Refining a nanobody against a DUF2442 domain-containing protein

The starting design is a nanobody of 120 residues that rests all three of its binding loops, CDR1 to CDR3, against a DUF2442 domain-containing protein.

Target sequence: MDHAPILVHRIAPTGGRRVVIRIRGVDTVLGVAFSDQDLIEFLRRLDVPGPEDLVLGDSEVIAWQGGKPHVYEERDDV

Starting nanobody: QVKLQQSGGGLVQPGGSLRLSCAASESNIWILMAGWYRQAPGNQRELVATIDVAGIINYADSVKGRFTISRDNAKNTVYLQMNNLEPGDTAVYYCNLEAVVPPSRLGEYWGQGTQVTVSS

Predicted complex (target, then binder):
């Protein structure tokens, strides 16, 4: 895992993705995001500068684990 | 490039107070963790206090109740208020930030050090 402080876990079986902040190896759950807007709001509450740009761009600050960025429901493979 | 400028140290008598400051040069910085460390001659650097982005604060037992860490996000500055100082608090104090300056990834930054001397 790289040094991204914001971790967006894999899509949960119940839908959504757990969002975690990791500081010096200690994880704190911010909540479960069901959209980019939910994730943006979690970051805004933490006073992250430009949270829209971080979430909607390819920022190294956010690590998308176990699924594609910006996808919050189970993947339909072709 | 992020530079940390420390200030506020000095010589003080036992029982006195000092306030240390640590200001980041970059205005577009997101501080995830801020901390104060100290090192007396011949000793290892030791943790004094930390405050994270969620507002969780930790203190070393030796300073608990006497020192207060705080931060001013508008000024990108971290403070250590030191009350009831003792000779054992004599050390060089260093601020440490874990922070993001977009678009860069998480980085660690250290201040230059501030001498605190508690002596009769």
């Amino acid at each position: 895992m790289d040094h991204a402080p914001i971790l967006v876990h894999r899509i949960a079986p119940t839908g959504g993705r757990r969002v975690v902040i990791r500081i010096r190896g200690v994880d704190t759950v911010l909540g479960v995001a069901f959209s980019d807007q939910d994730l943006i709001e979690f970051l805004r509450r933490l006073d992250v500068p430009g949270p829209e740009d971080l979430v909607l761009g390819d920022s190294e600050v956010i690590a998308w684990q176990g699924g594609k960025p910006h996808v919050y429901e189970e993947r339909d493979d072709v | 490039q992020v530079k940390l400028q420390q200030s506020g140290g000095g010589l003080v008598q036992p029982g006195g107070s000092l306030r240390l400051s640590c200001a980041a040069s970059e205005s577009n910085i997101w501080i995830l963790m801020a901390g104060w460390y100290r090192q007396a001659p011949g000793n290892q650097r030791e943790l004094v206090a930390t405050i994270d982005v969620a507002g969780i604060i930790n203190y070393a037992d030796s300073v608990k109740g006497r020192f207060t860490i705080s931060r001013d996000n508008a000024k990108n500055t971290v403070y250590l208020q030191m009350n009831n100082l003792e000779p054992g608090d004599t050390a060089v104090y260093y601020c440490n930030l874990e922070a993001v300056v977009p678009p860069s990834r998480l980085g660690e930054y250290w201040g230059q050090g501030t001498q605190v001397t508690v002596s009769s």

Residues are numbered sequentially along each chain, not by an antibody scheme. In CDR1, Trp30 lies among the target's Ile6, Ile21, Leu46, Val48 and Pro49. In CDR2, Val53 also meets target Leu46, while Glu98 and Glu108 of CDR3 form salt bridges with target Arg24. All structures and changes in binding described here come from computation, not experiment. Each candidate is built on and compared with the baseline, the best design so far.

The substitution p.Trp30Arg is predicted to weaken binding. Tryptophan covers a nonpolar patch and hydrogen-bonds to the backbone of target Leu46, whereas arginine cannot be placed reliably. A flexible, charged side chain is probably a poor replacement for the broad ring, and Trp30 stays.

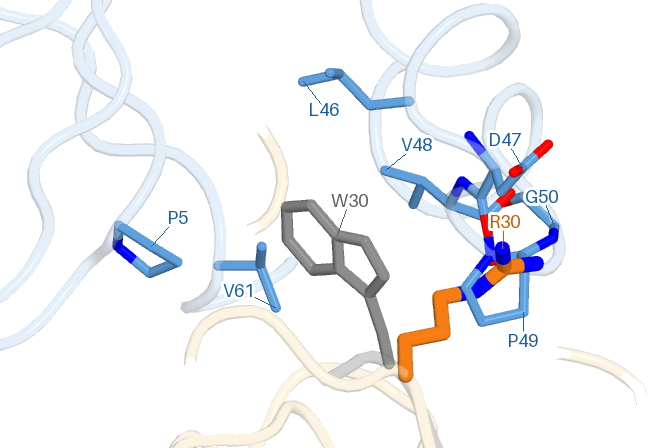
The p.Trp30Arg variant is laid onto the earlier pose near target Leu46, Val48 and Pro49, with the old side chain gray, the new one orange and target residues blue. The close-ups each come from a single predicted structure, whose polar contacts are dashed; a bond that most other predictions lack is treated as absent in the text.

Shortening an acid in CDR3, p.Glu98Asp is predicted to be tolerated, without clear gain. Aspartate keeps the salt bridge to target Arg24, suggesting that charge matters more than reach here. Binder Leu32 picks up target Ile21, but the baseline stands.

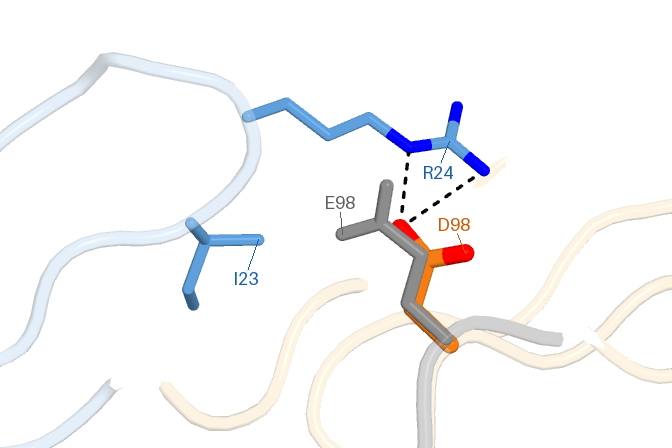
The p.Glu98Asp site is shown with target Ile23 and Arg24.

With p.Arg105Met, predicted binding is about the same. Either side chain only grazes target Glu60 from this CDR3 position, so arginine remains.

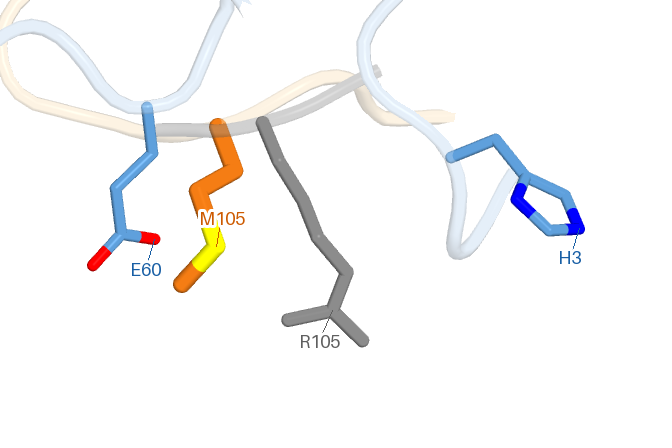
Target His3 and Glu60 appear beside p.Arg105Met.

The candidate p.Pro103Arg is predicted to strengthen binding and becomes the baseline. Neither residue holds a lasting contact with the target from this part of CDR3, so the contacts do not explain the gain.

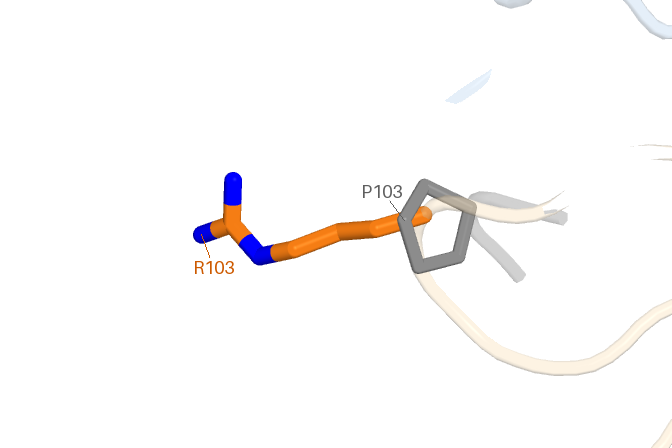
At p.Pro103Arg, no target residue is near enough to be drawn.

In CDR2, p.Ala54Phe is predicted to strengthen binding greatly. Alanine makes no consistent contact, but phenylalanine reaches target Ile21, Ile23, Thr28 and Leu30 on the strands and Leu46 on a helix. Burying this largely nonpolar surface probably outweighs the lost contact between binder Asp52 and target Ile23. Phe54 is carried forward.

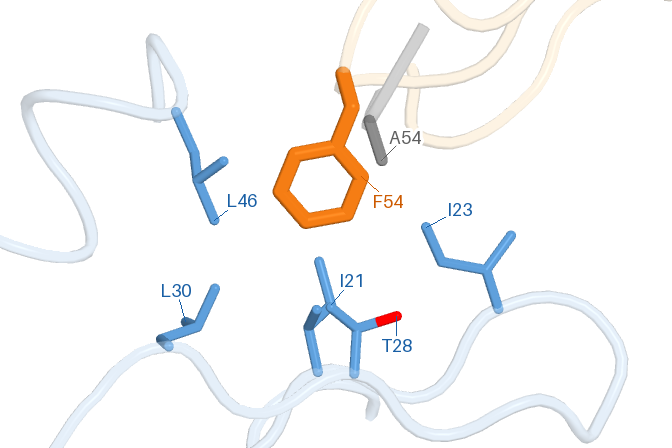
The p.Ala54Phe site is shown with target Ile21, Ile23, Thr28, Leu30 and Leu46.

The pair p.Glu98Asp + p.Arg105Ala is predicted to be neutral and is not kept. Aspartate again pairs with target Arg24, while alanine gives up the salt bridge that Arg105 makes to target Glu60 in this baseline. Elsewhere, binder Tyr37 gains a hydrogen bond to target Arg24 and binder Asn73 loses one to target Asp47.

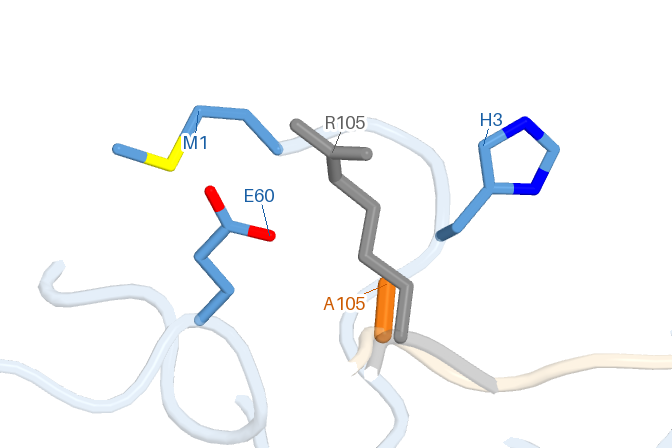
Target Met1, His3 and Glu60 are drawn around p.Arg105Ala.

Combining p.Met33Leu + p.Leu106Ala is predicted to be advantageous, and both enter the baseline. Leu33 preserves methionine's contacts with target Ile23 and Arg24. Ala106 still touches target Pro5 and now also lies against His3, with a hydrogen bond between their backbones. Binder Glu98 bonds to that histidine too, and binder Leu32 reaches target Ile23, although contacts with target Glu60 and Val61 are lost. The smaller alanine may let CDR3 approach the target's N-terminal segment, but neither substitution is tested alone.

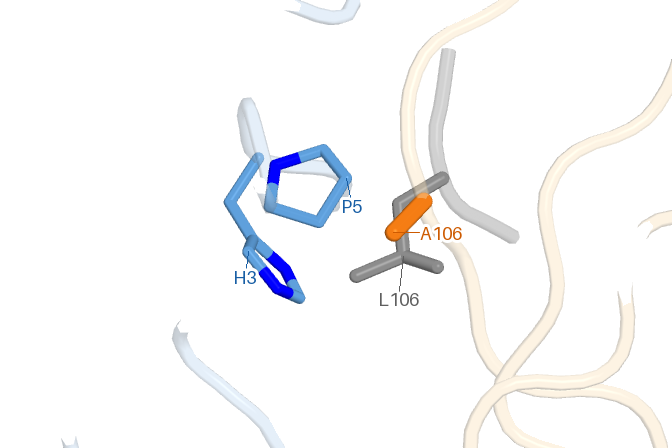
The p.Leu106Ala site is shown with target His3 and Pro5.

The candidate p.Asn28Asp + p.Glu98Tyr is predicted to be damaging and is set aside. Binder position 28 only skims target Pro49 in either form. Tyr98 rests against target Ile23 and Arg24 but lacks glutamate's salt bridge and hydrogen bonds, and binder Ala106 parts from target His3. Disruption of this polar network is the likelier cause, though the pair does not isolate it.

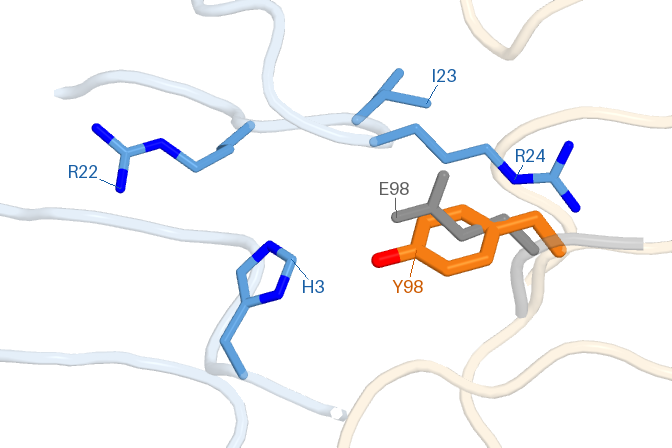
Target His3, Arg22, Ile23 and Arg24 appear with p.Glu98Tyr.

For p.Val53Leu + p.Phe54Tyr, the prediction is weaker binding, so the baseline holds. Leu53 adds a contact with target Ile23, but Tyr54 retains only Leu46 of the target patch that phenylalanine covers. Two enlarged neighbours may crowd each other, or the hydroxyl may suit the nonpolar site poorly.

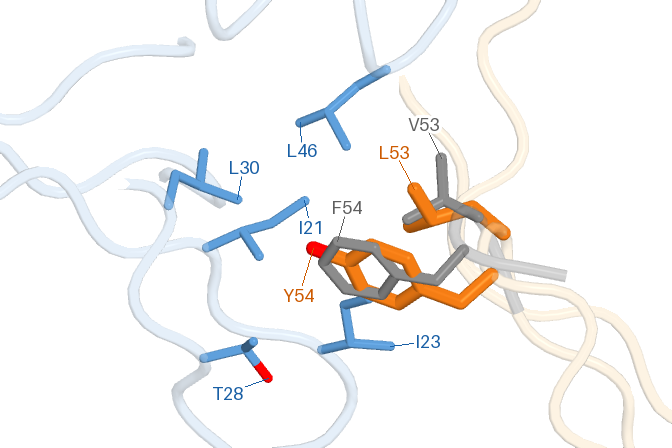
The pair p.Val53Leu + p.Phe54Tyr is shown with target Ile21, Ile23, Thr28, Leu30 and Leu46.

Together, p.Leu32Arg + p.Val100Ile are predicted to weaken binding severely, and neither is kept. Ile100 sits more firmly on target Pro5 and Val61, while Arg32 trades contact with target Ile23 for a hydrogen bond to the backbone of target Arg22. Binder Trp30 also loses target Ile21, and binder Glu98 loses target His3. A charge in this nonpolar region plausibly unsettles its neighbours.

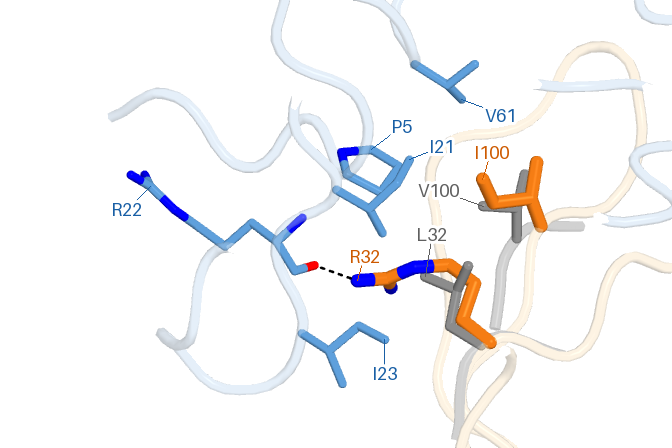
Target Pro5, Ile21, Arg22, Ile23 and Val61 are drawn with p.Leu32Arg + p.Val100Ile.

The candidate p.Phe54Tyr + p.Glu108Val is predicted to be highly damaging and is dropped. This time tyrosine keeps all of phenylalanine's contacts. Val108 loses glutamate's light touch on target Arg24, and the salt bridge from binder Glu98 to that arginine disappears. The cost may come from poorer charge pairing, from burying a hydroxyl, or from both.

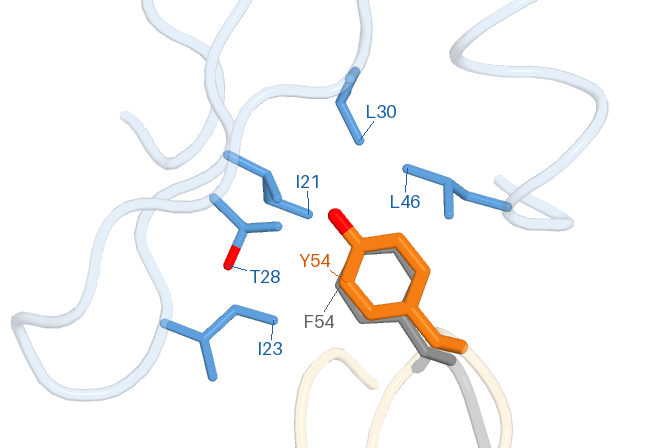
The p.Phe54Tyr site is shown with target Ile21, Ile23, Thr28, Leu30 and Leu46.

Within CDR3, p.Pro102Gly + p.Gly107Arg is predicted to strengthen binding, giving a new baseline. Gly102 brushes target Leu54, and Arg107 lies against target Asp2, which glycine hardly reached. The earlier Arg103 now forms a salt bridge with target Asp53 and rests on target Leu54, although binder Tyr37 loses its bond to target Arg24. A more flexible loop and added positive charge may both help on this acidic surface.

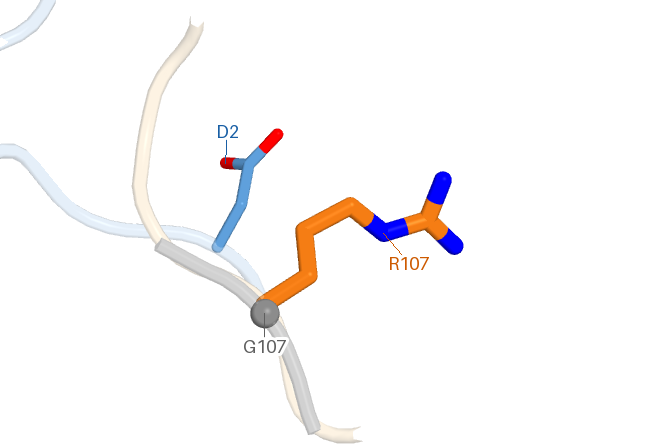
Target Asp2 is drawn beside p.Gly107Arg.

Predicted binding is essentially unchanged by p.Ile56Thr + p.Arg105Gly, which is not adopted. Binder position 56 makes no steady contact either way. Glycine forfeits the salt bridge that Arg105 now makes with target Asp2, while binder Arg103 rearranges its hydrogen bonds to the target backbone, perhaps compensating.

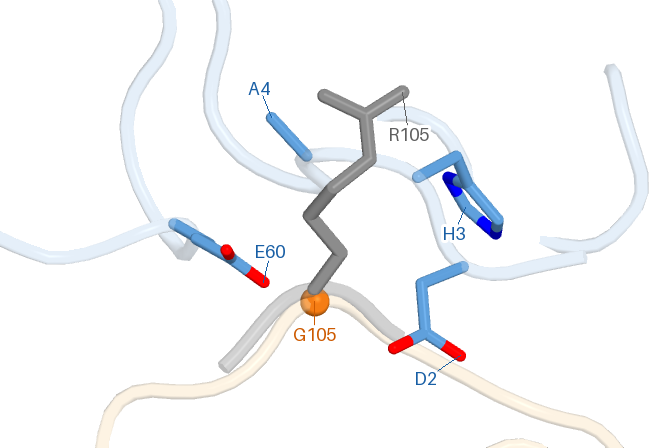
The p.Arg105Gly site is shown with target Asp2, His3, Ala4 and Glu60.

The substitution p.Val100Thr is predicted to be tolerated but no improvement, so valine stays. Threonine keeps the contact with target Pro5 and adds Val61, suggesting that a similar branched shape suffices.

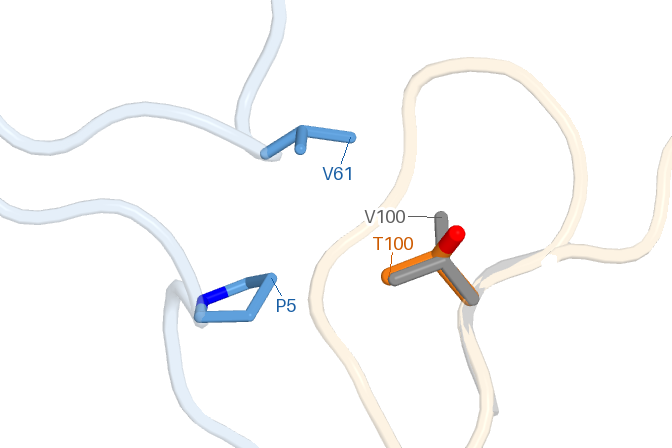
Target Pro5 and Val61 appear with p.Val100Thr.

In CDR2, p.Gly55Arg is predicted to make little difference and is not retained. Neither residue engages the target in a sustained way.

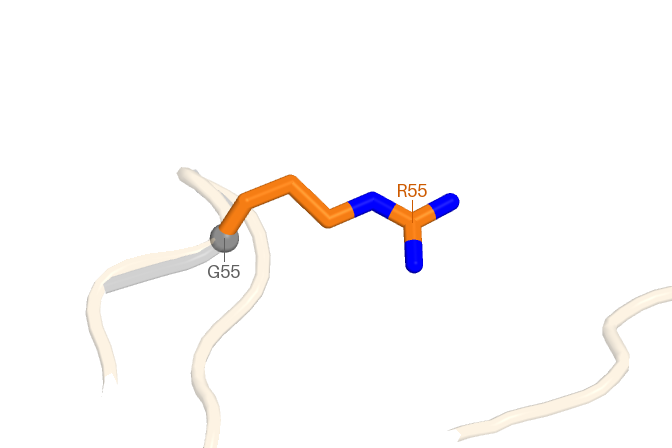
The p.Gly55Arg site is shown with no target residue close enough to draw.

The pair p.Gly55Arg + p.Ser104Arg is predicted to be neutral, leaving the baseline in place. Arg55 only grazes target Asp47, and Arg104, like serine, skims target Glu60 and Val61. Neither forms a salt bridge.

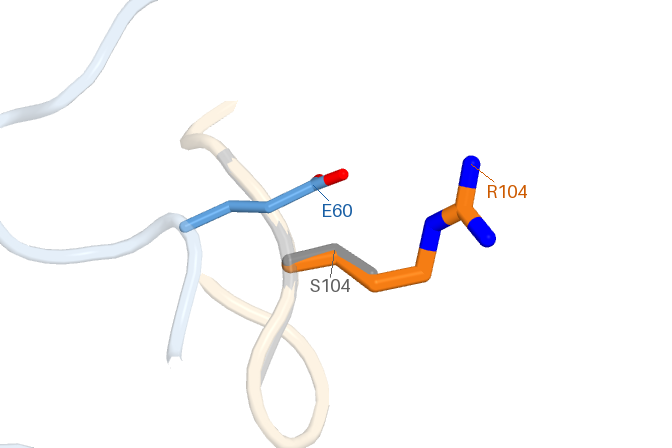
Target Glu60 is drawn with p.Ser104Arg from the paired candidate.

Alone, p.Ser104Arg also leaves predicted binding about level and is not adopted. Its contacts with target Glu60 and Val61 remain faint, so merely placing a positive charge near an acid seems insufficient.

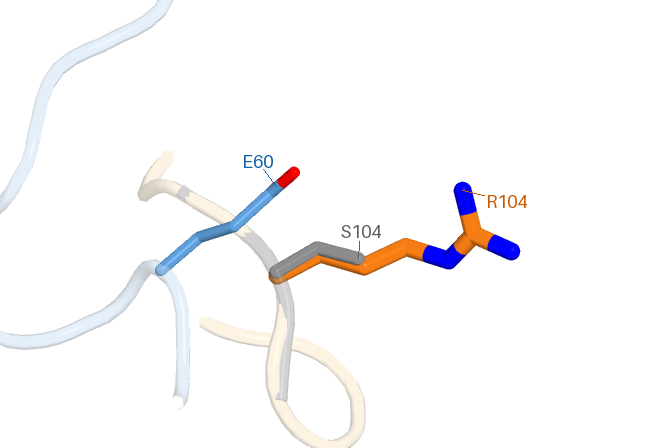
The single substitution p.Ser104Arg is shown with target Glu60.

The best design carries p.Met33Leu + p.Ala54Phe + p.Pro102Gly + p.Pro103Arg + p.Leu106Ala + p.Gly107Arg. It is predicted to bind far more strongly than the start, and its interface is modelled with confidence.

Final nanobody: QVKLQQSGGGLVQPGGSLRLSCAASESNIWILLAGWYRQAPGNQRELVATIDVFGIINYADSVKGRFTISRDNAKNTVYLQMNNLEPGDTAVYYCNLEAVVGRSRAREYWGQGTQVTVSS

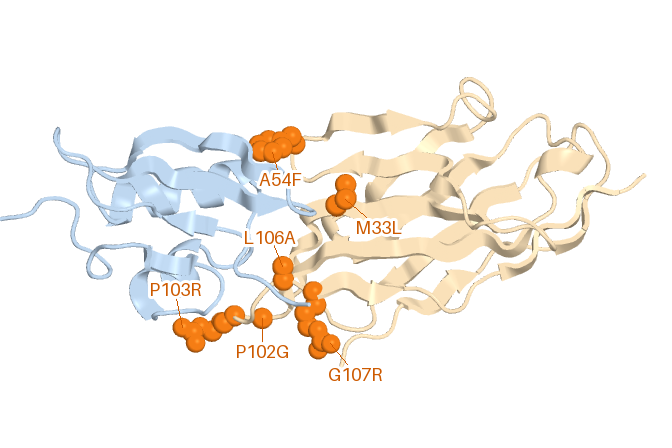
The whole final complex is shown with the target pale blue, the binder pale orange and side chains that differ from the start as orange spheres.

The predictions favor a binder that covers the target's nonpolar surface around Ile21, Ile23 and Leu46. On the nanobody, that means aromatic Trp30 and Phe54, supported by aliphatic residues at 32, 33 and 53. They also favor acids at binder positions 98 and 108 facing target Arg24. In CDR3, the preferred combination has a small residue at 106 against target His3, glycine at 102, and arginines at 103 and 107 toward target Asp53 and Asp2, though several of these are tested only in pairs.

Binder positions 55, 56, 100, 104 and 105 accept the replacements tried. The predictions argue against arginine at 30 and, on the evidence of paired substitutions, against arginine at 32, tyrosine at 54 and removal of the acids at 98 and 108.